# Tuning a nanobody against a Myxococcota cupin

The target is a cupin domain-containing protein from Myxococcota, possibly a single domain of it. The site spans several strands and their neighbouring loops. All structures and binding outcomes here are computed predictions, not measurements.

Target sequence: MQIGHGPPSRRQAMFGGHGEVLVWDLLAGQPAAPFTSVLSCVLEAGGHVGRHVQQRDSEIVVGLTGCGEATVDGRAQPFGPGTVVFLPFRSTLELRNERADAPLRYLIVKATPAASEPKPAPARDDEPPER

Starting nanobody: EVQLQESGGGLVQAGGSLRLSCAASGRTSDINWYGWFRQAPGKEREFVAEIIVRFGITYYADSVKGRFTISRDNAKNTVYLQMNSLKPEDTAVYYCAARLRGGGGELYWGQGTQVTVSS

Computed backbone of the complex, before any changes:
């Protein structure tokens, strides 16, 4: 698997935000339990991924380049190269690319929740399909 | 509903310094970001420097890094661009920009201030 290889999916205004997110699905359907997704993402300059709940998976988000803000369960923090954010099942994430002239690049790793966690809720309003 | 006014531009000899100011008014408590851009004759407007208000983090275009410094007065709605070691290629109209946290990502622009660097 190789970050940024091949054509991305293009998503607009994710979760009520604004701007474009480019998404590469690095697993591409390969079995990788307990991991359900590995995504390479680019949020355009000034872009905003709106607040959303982790409805199906726990998630790790790893900053690669750029500078932005991650808000986890309502608490904002800087997000950039080397930042690692853990999002347990049902936690919330909001992501902003603060830079005006540079993309925010990051990885998302999703995994099934621990067995002791409640089952995932049905999709909520404004949640786009995972793909 | 945010207004930006630049000042401090002028004519300066190469190697000299200038300090630009940008005063914000209106919904200033909602501003989460300021930037400086510049536009030389016949060229597109280009990024110069930015500051992320919540964290005080700054970034610069490669062409100005080490020579220009963006800063913000903690208690004020004013952003500065300190320009040192000026070169003729820095000649441009300099624009202040701001972005509101609650908006759709659009930039609010000042009217611009002319900087002319003579050789």
């Amino acid at each position: 698997m190789q970050i940024g290889h091949g054509p991305p999916s293009r998503r607009q205004a994710m979760f009520g935000g604004h701007g474009e997110v480019l998404v590469w699905d690095l697993l591409a359907g390969q079995p990788a339990a307990p991991f359900t997704s590995v995504l390479s993402c680019v949020l355009e300059a000034g872009g905003h991924v709106g607040r959303h709940v982790q409805q199906r998976d726990s998630e790790i988000v790893v900053g690669l380049t750029g500078c932005g803000e991650a808000t986890v369960d309502g608490r904002a923090q800087p997000f950039g190269p080397g930042t690692v954010v853990f999002l347990p099942f049902r936690s919330t994430l909001e992501l902003r690319n603060e830079r005006a002239d540079a993309p925010l690049r990051y990885l998302i790793v999703k995994a099934t929740p621990a067995a002791s966690e409640p089952k995932p809720a049905p999709a909520r309003d404004d949640e786009p399909p995972e793909r | 509903e945010v207004q930006l006014q630049e000042s401090g531009g002028g004519l300066v000899q190469a190697g000299g310094s200038l300090r630009l100011s940008c005063a914000a008014s209106g919904r200033t408590s909602d501003i989460n970001w300021y930037g400086w851009f510049r536009q030389a004759p016949g060229k597109e407007r280009e990024f110069v420097a930015e500051i992320i208000v919540r964290f005080g983090i700054t970034y610069y275009a490669d062409s100005v890094k080490g020579r220009f410094t963006i800063s913000r007065d903690n208690a004020k709605n004013t952003v500065y661009l300190q320009m040192n070691s000026l070169k003729p290629e820095d000649t441009a109209v300099y624009y202040c920009a701001a972005r509101l946290r609650g908006g759709g990502g659009e930039l609010y622009w000042g009217q611009g201030t002319q900087v002319t660097v003579s050789s």

Numbering runs sequentially along each chain, without an antibody scheme. At the start, all three binder CDRs and a framework residue meet the target loop from E98 to D101, while CDR2 also reaches target C67, E69 and the strand from A76 to P78. Each design mutates the parent, meaning the best binder so far.

## Design 1: N32->K/I52->H

With N32->K/I52->H, the nanobody is expected to be a far weaker binder. In the parent, N32 in CDR1 grazes target E98, and I52 in CDR2 rests against it. The variant has no reliable pose, so its contacts cannot tell us which mutation is responsible. The parent stays.

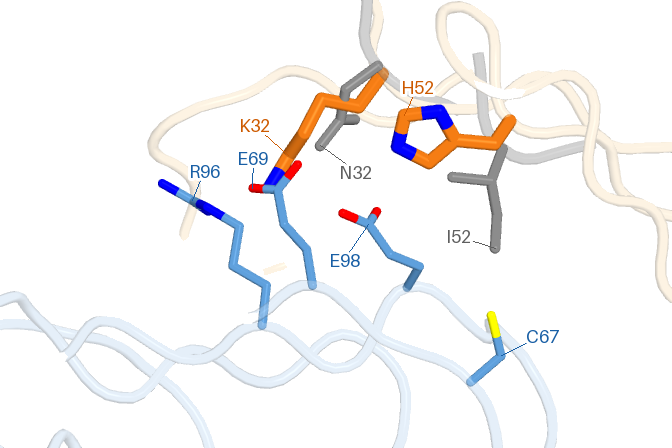
N32->K/I52->H overlaid on the parent's pose near target C67 and E98, with old side chains gray, new ones orange and target residues blue. Only one of the repeated predictions is pictured each time, with dashes for its possible hydrogen bonds; only those that persist from model to model count as bonds in the text.

## Design 2: N32->S/W33->M

The CDR1 pair N32->S/W33->M is expected to give a stronger binder, and it becomes the parent. The small serine hydrogen-bonds to target E98. Methionine gives up tryptophan's bond to that residue's backbone but still lies against target A100, now joined by framework F37. Either mutation could account for the gain.

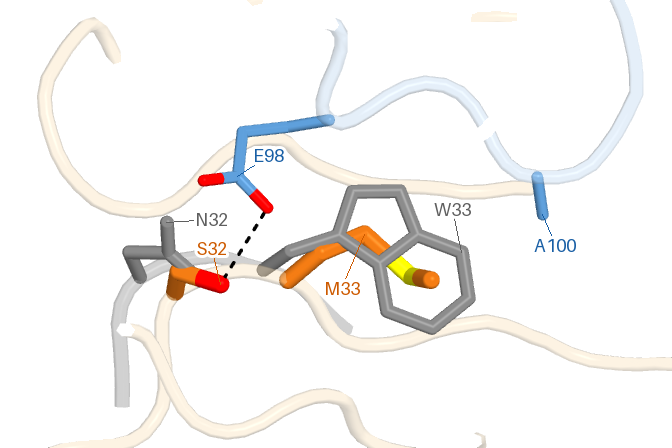
N32->S/W33->M beside target E98 and A100.

## Design 3: R54->I/G104->P

R54->I/G104->P is expected to make a weaker binder and is dropped. In CDR2, R54 forms a salt bridge with target E69 and touches target A76, whereas uncharged isoleucine only skims E69. The CDR3 proline makes little contact. The lost charge pair is a plausible cause, though proline may also reshape its loop.

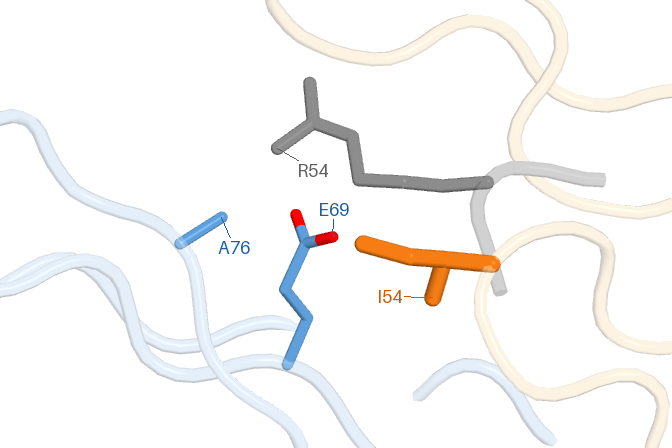
R54->I next to target E69 and A76.

## Design 4: F55->R/Y59->N

A much weaker binder is expected from F55->R/Y59->N, so the parent stands. Both mutations remove CDR2 rings: F55 covers target E69 and A76 through P78, while Y59 leans on target C67 and R99. Polar replacements probably cannot reproduce that broad packing, and no dependable pose emerges.

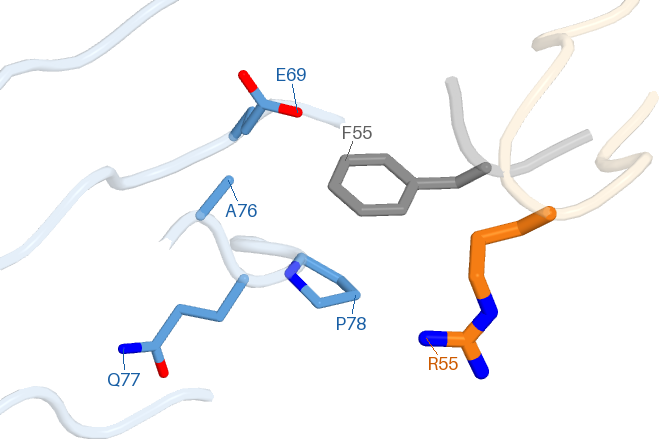
F55->R with target E69, A76, Q77 and P78.

## Design 5: I52->L/E106->K

I52->L/E106->K is expected to be a stronger binder, and both mutations carry forward. Where isoleucine meets target E98, leucine also reaches target C67 and R99, suggesting that a branch farther from the backbone fits better. CDR3 position 106 has no lasting contact before or after, although its charge reversal could contribute.

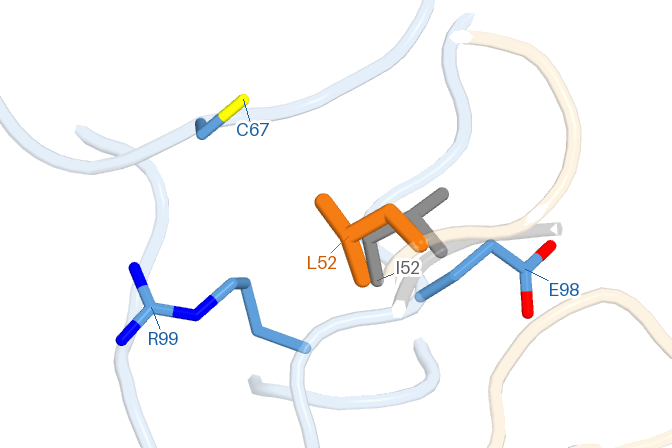
I52->L among target C67, E98 and R99.

## Design 6: Y34->M/R101->Y

Y34->M/R101->Y yields what is expected to be a stronger binder, the new parent. In CDR3, R101 forms salt bridges with target E69 and E98 but sits near the positive target R96. Tyrosine packs against all three and hydrogen-bonds to E69, plausibly relieving repulsion. CDR1 position 34 makes no steady contact either way, but an indirect effect remains possible.

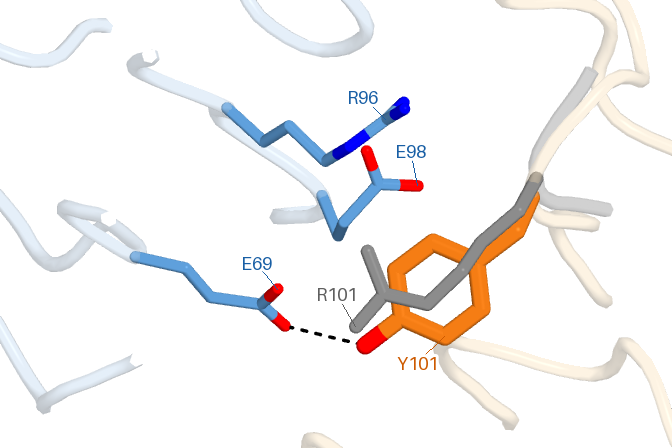
R101->Y beside target E69, R96 and E98.

## Design 7: L52->I/R54->G

After L52->I/R54->G, the nanobody is expected to be a far weaker binder, and neither mutation is kept. No trustworthy pose appears. The parent's L52 touches target C67 and R99, but isoleucine was tolerated here earlier. Suspicion therefore falls mainly on glycine, which has no side chain to pair with target E69.

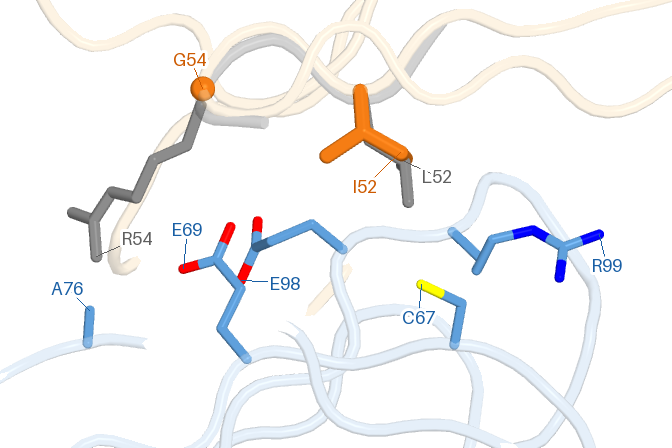
L52->I/R54->G overlaid on the parent's pose near target C67, E69, A76 and R99.

## Design 8: F55->N/R99->K

F55->N/R99->K is expected to be a much weaker binder, leaving the parent in place. The binder's R99, in CDR3, hydrogen-bonds to the backbone of target E98, R99 and A100. Lysine keeps the charge but lacks arginine's broad array of donors, while asparagine removes the binder's F55 ring from the target strand. Either loss might explain why the variant finds no convincing pose.

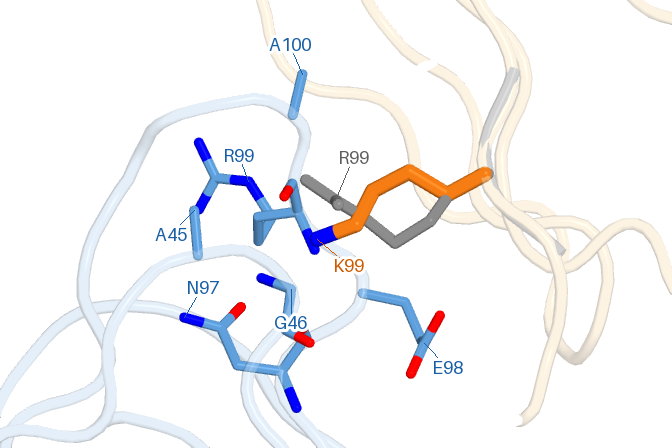
R99->K overlaid on the parent's pose by target G46 and E98 through A100.

## Design 9: L100->R/G104->Y

The CDR3 pair L100->R/G104->Y is expected to bind about as well as the parent, which stays. Binder position 100 only brushes target E98 with either side chain. Tyrosine settles against target H18, which glycine scarcely reaches, but the added contact brings no evident net benefit.

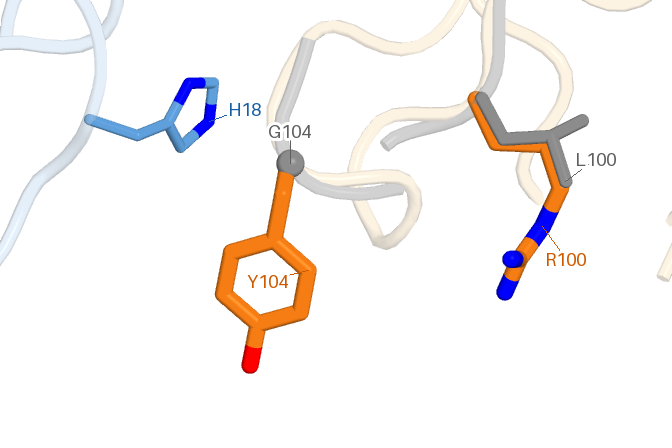
L100->R/G104->Y shown with target H18.

## Design 10: S32->W/R54->Q

From S32->W/R54->Q, a far weaker binder is expected, and the pair is discarded. Bulky tryptophan replaces the serine that bonds to target E98, and neutral glutamine cannot keep the salt bridge to target E69. Crowding and lost charge are both reasonable guesses, with no reliable pose to check them against.

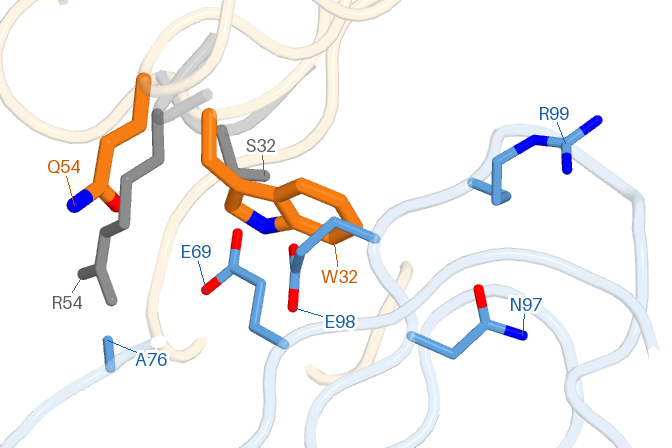
S32->W/R54->Q overlaid on the parent's pose near target E69, A76 and E98.

## Design 11: I57->T/R99->N

I57->T/R99->N is expected to produce a much weaker binder and goes no further. In CDR2, threonine loses isoleucine's contact with target C67. Asparagine hydrogen-bonds to target E98 but does not reproduce arginine's hold along the loop backbone. Some framework packing on target A100 and D101 disappears too, so the damage seems spread across the site.

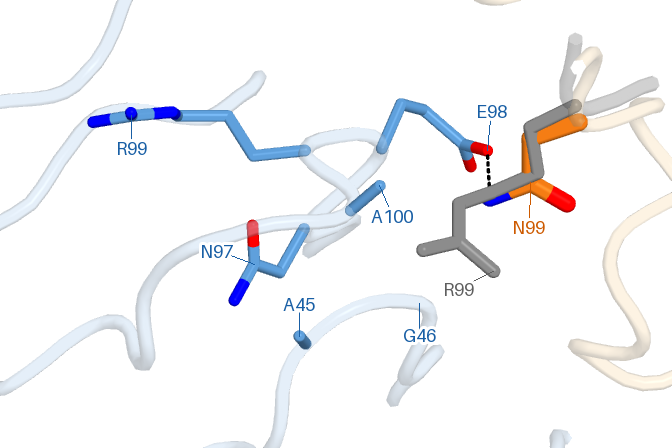
R99->N by target G46 and E98 through A100.

## Design 12: L52->Y/I57->V

Carrying L52->Y/I57->V, the nanobody is expected to be a far weaker binder, so the parent is unchanged. Both original side chains rest on target C67. Tyrosine may be too large for that space, and valine offers less nonpolar surface, but the variant cannot be placed with confidence.

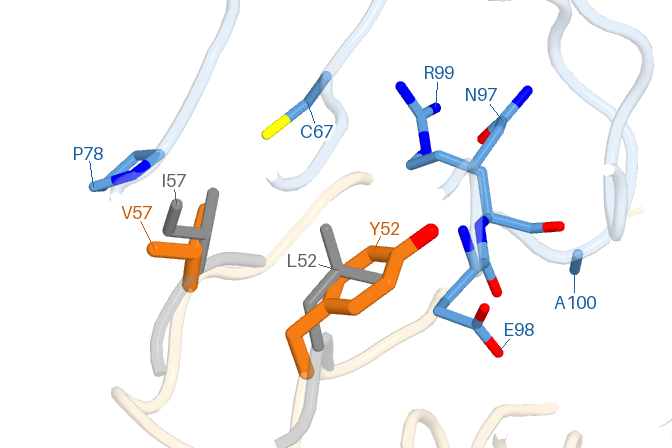
L52->Y/I57->V overlaid on the parent's pose around target C67 and R99.

## Design 13: R54->Y/I57->V

R54->Y/I57->V is expected to be a much weaker binder and is set aside. Valine still touches target C67, but tyrosine trades the salt bridge with target E69 for packing against target P78. The pose shifts, and binder M33 and F37 lose target A100. This suggests that R54 helps keep the whole interface aligned.

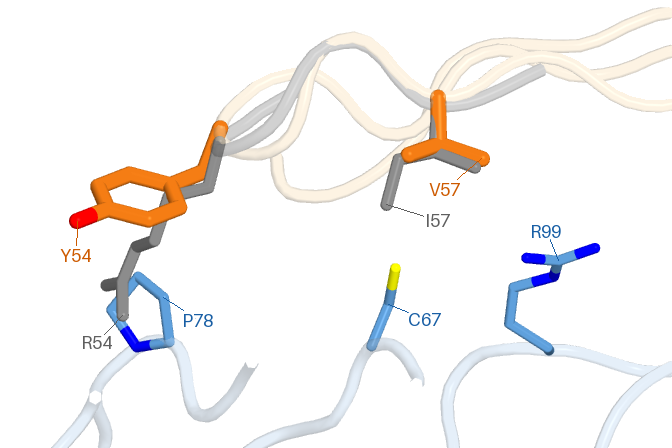
R54->Y/I57->V near target C67, P78 and R99, with the parent overlaid on the new pose.

## Design 14: E50->D/F55->N

The expectation for E50->D/F55->N is a far weaker binder, and the parent remains. In CDR2, E50 forms a salt bridge with target R99 and bonds to the backbone of target A100. The shorter aspartate may not reach them. The binder's F55 ring is also gone and no credible pose results, so the cause stays unresolved.

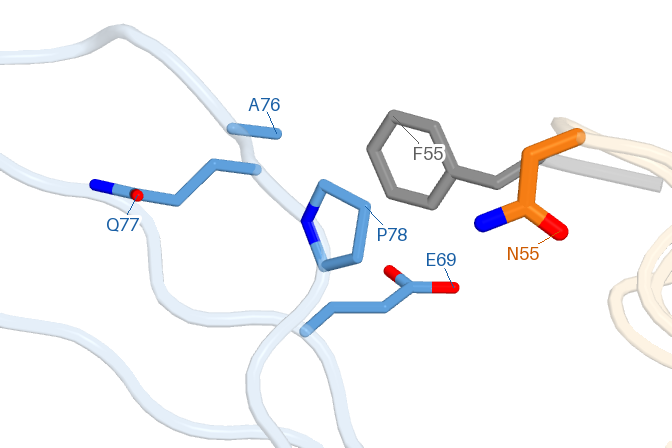
F55->N overlaid on the parent's pose at target E69 and A76 through P78.

## Design 15: Y59->W/L107->V

Y59->W/L107->V is expected to give a weaker binder and is not retained. Tryptophan keeps tyrosine's contacts with target C67 and R99, while valine in CDR3 loses a faint touch on target A100. Binder R99 also loses its bond to that alanine's backbone, and binder E50 now lies near the like-charged target D101. These knock-on changes may explain the decline.

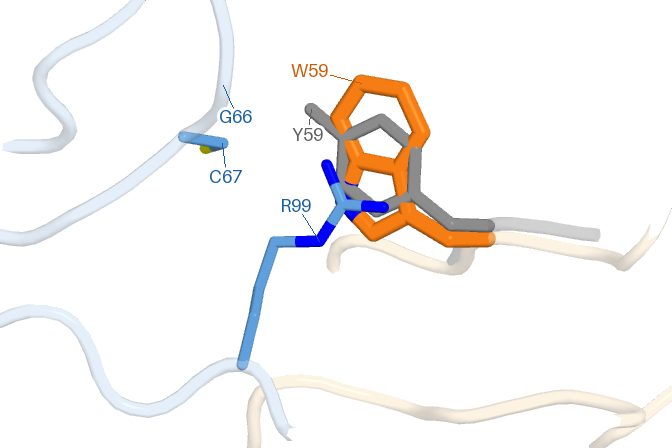
Y59->W beside target G66, C67 and R99.

## Design 16: E50->I/G104->H

With E50->I/G104->H, a much weaker binder is expected, and the parent holds. No reliable pose is found. Isoleucine can form neither glutamate's salt bridge to target R99 nor its hydrogen bond to target A100. Binder G104 hardly meets target H18 and has already tolerated tyrosine, making the lost glutamate the likelier cause.

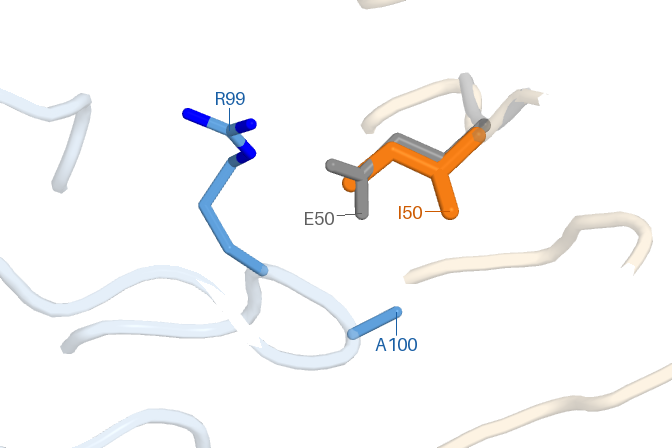
E50->I overlaid on the parent's pose by target R99 and A100.

## What this target wants from a binder

The best overall is design 6, which carries N32->S/W33->M/Y34->M/I52->L/R101->Y/E106->K. It is expected to be a far stronger binder than the start, and its interface is predicted with confidence.

Final sequence: EVQLQESGGGLVQAGGSLRLSCAASGRTSDISMMGWFRQAPGKEREFVAEILVRFGITYYADSVKGRFTISRDNAKNTVYLQMNSLKPEDTAVYYCAARLYGGGGKLYWGQGTQVTVSS

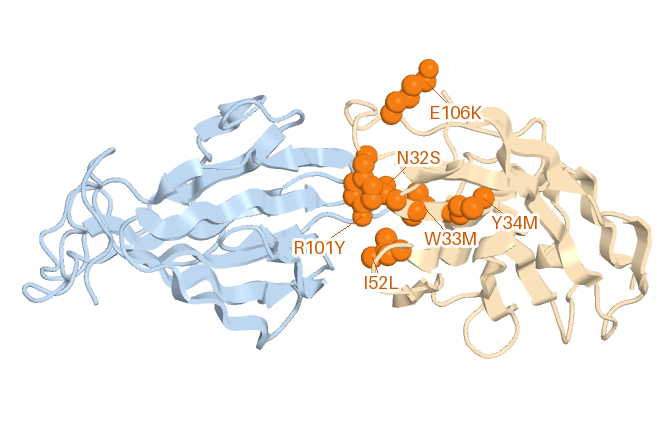
The final complex, with the target pale blue, the binder pale orange and side chains that differ from the start as orange spheres.

Mutations always come in pairs here, so individual roles are inferred. At the target's E98 to D101 loop, the predictions favor a binder with arginine at 99 to bond to the backbone, glutamate at 50 to pair with target R99, and a small hydrogen-bonding residue at 32. Binder M33, F37 and F47 surround target A100.

Around target C67, they favor aliphatic side chains at binder positions 52 and 57, leucine and isoleucine respectively, alongside Y59. Around target E69, they favor a positive arginine at binder position 54, an aromatic ring at 55, and a neutral tyrosine at 101 that can also sit beside target R96.

The predictions argue against removing the binder's charges at 50, 54 or 99, putting rings at 32 or 52, or making 55 polar. Even charge-preserving swaps at 50 and 99 deserve caution, and extra contact with target H18 shows no clear predicted reward.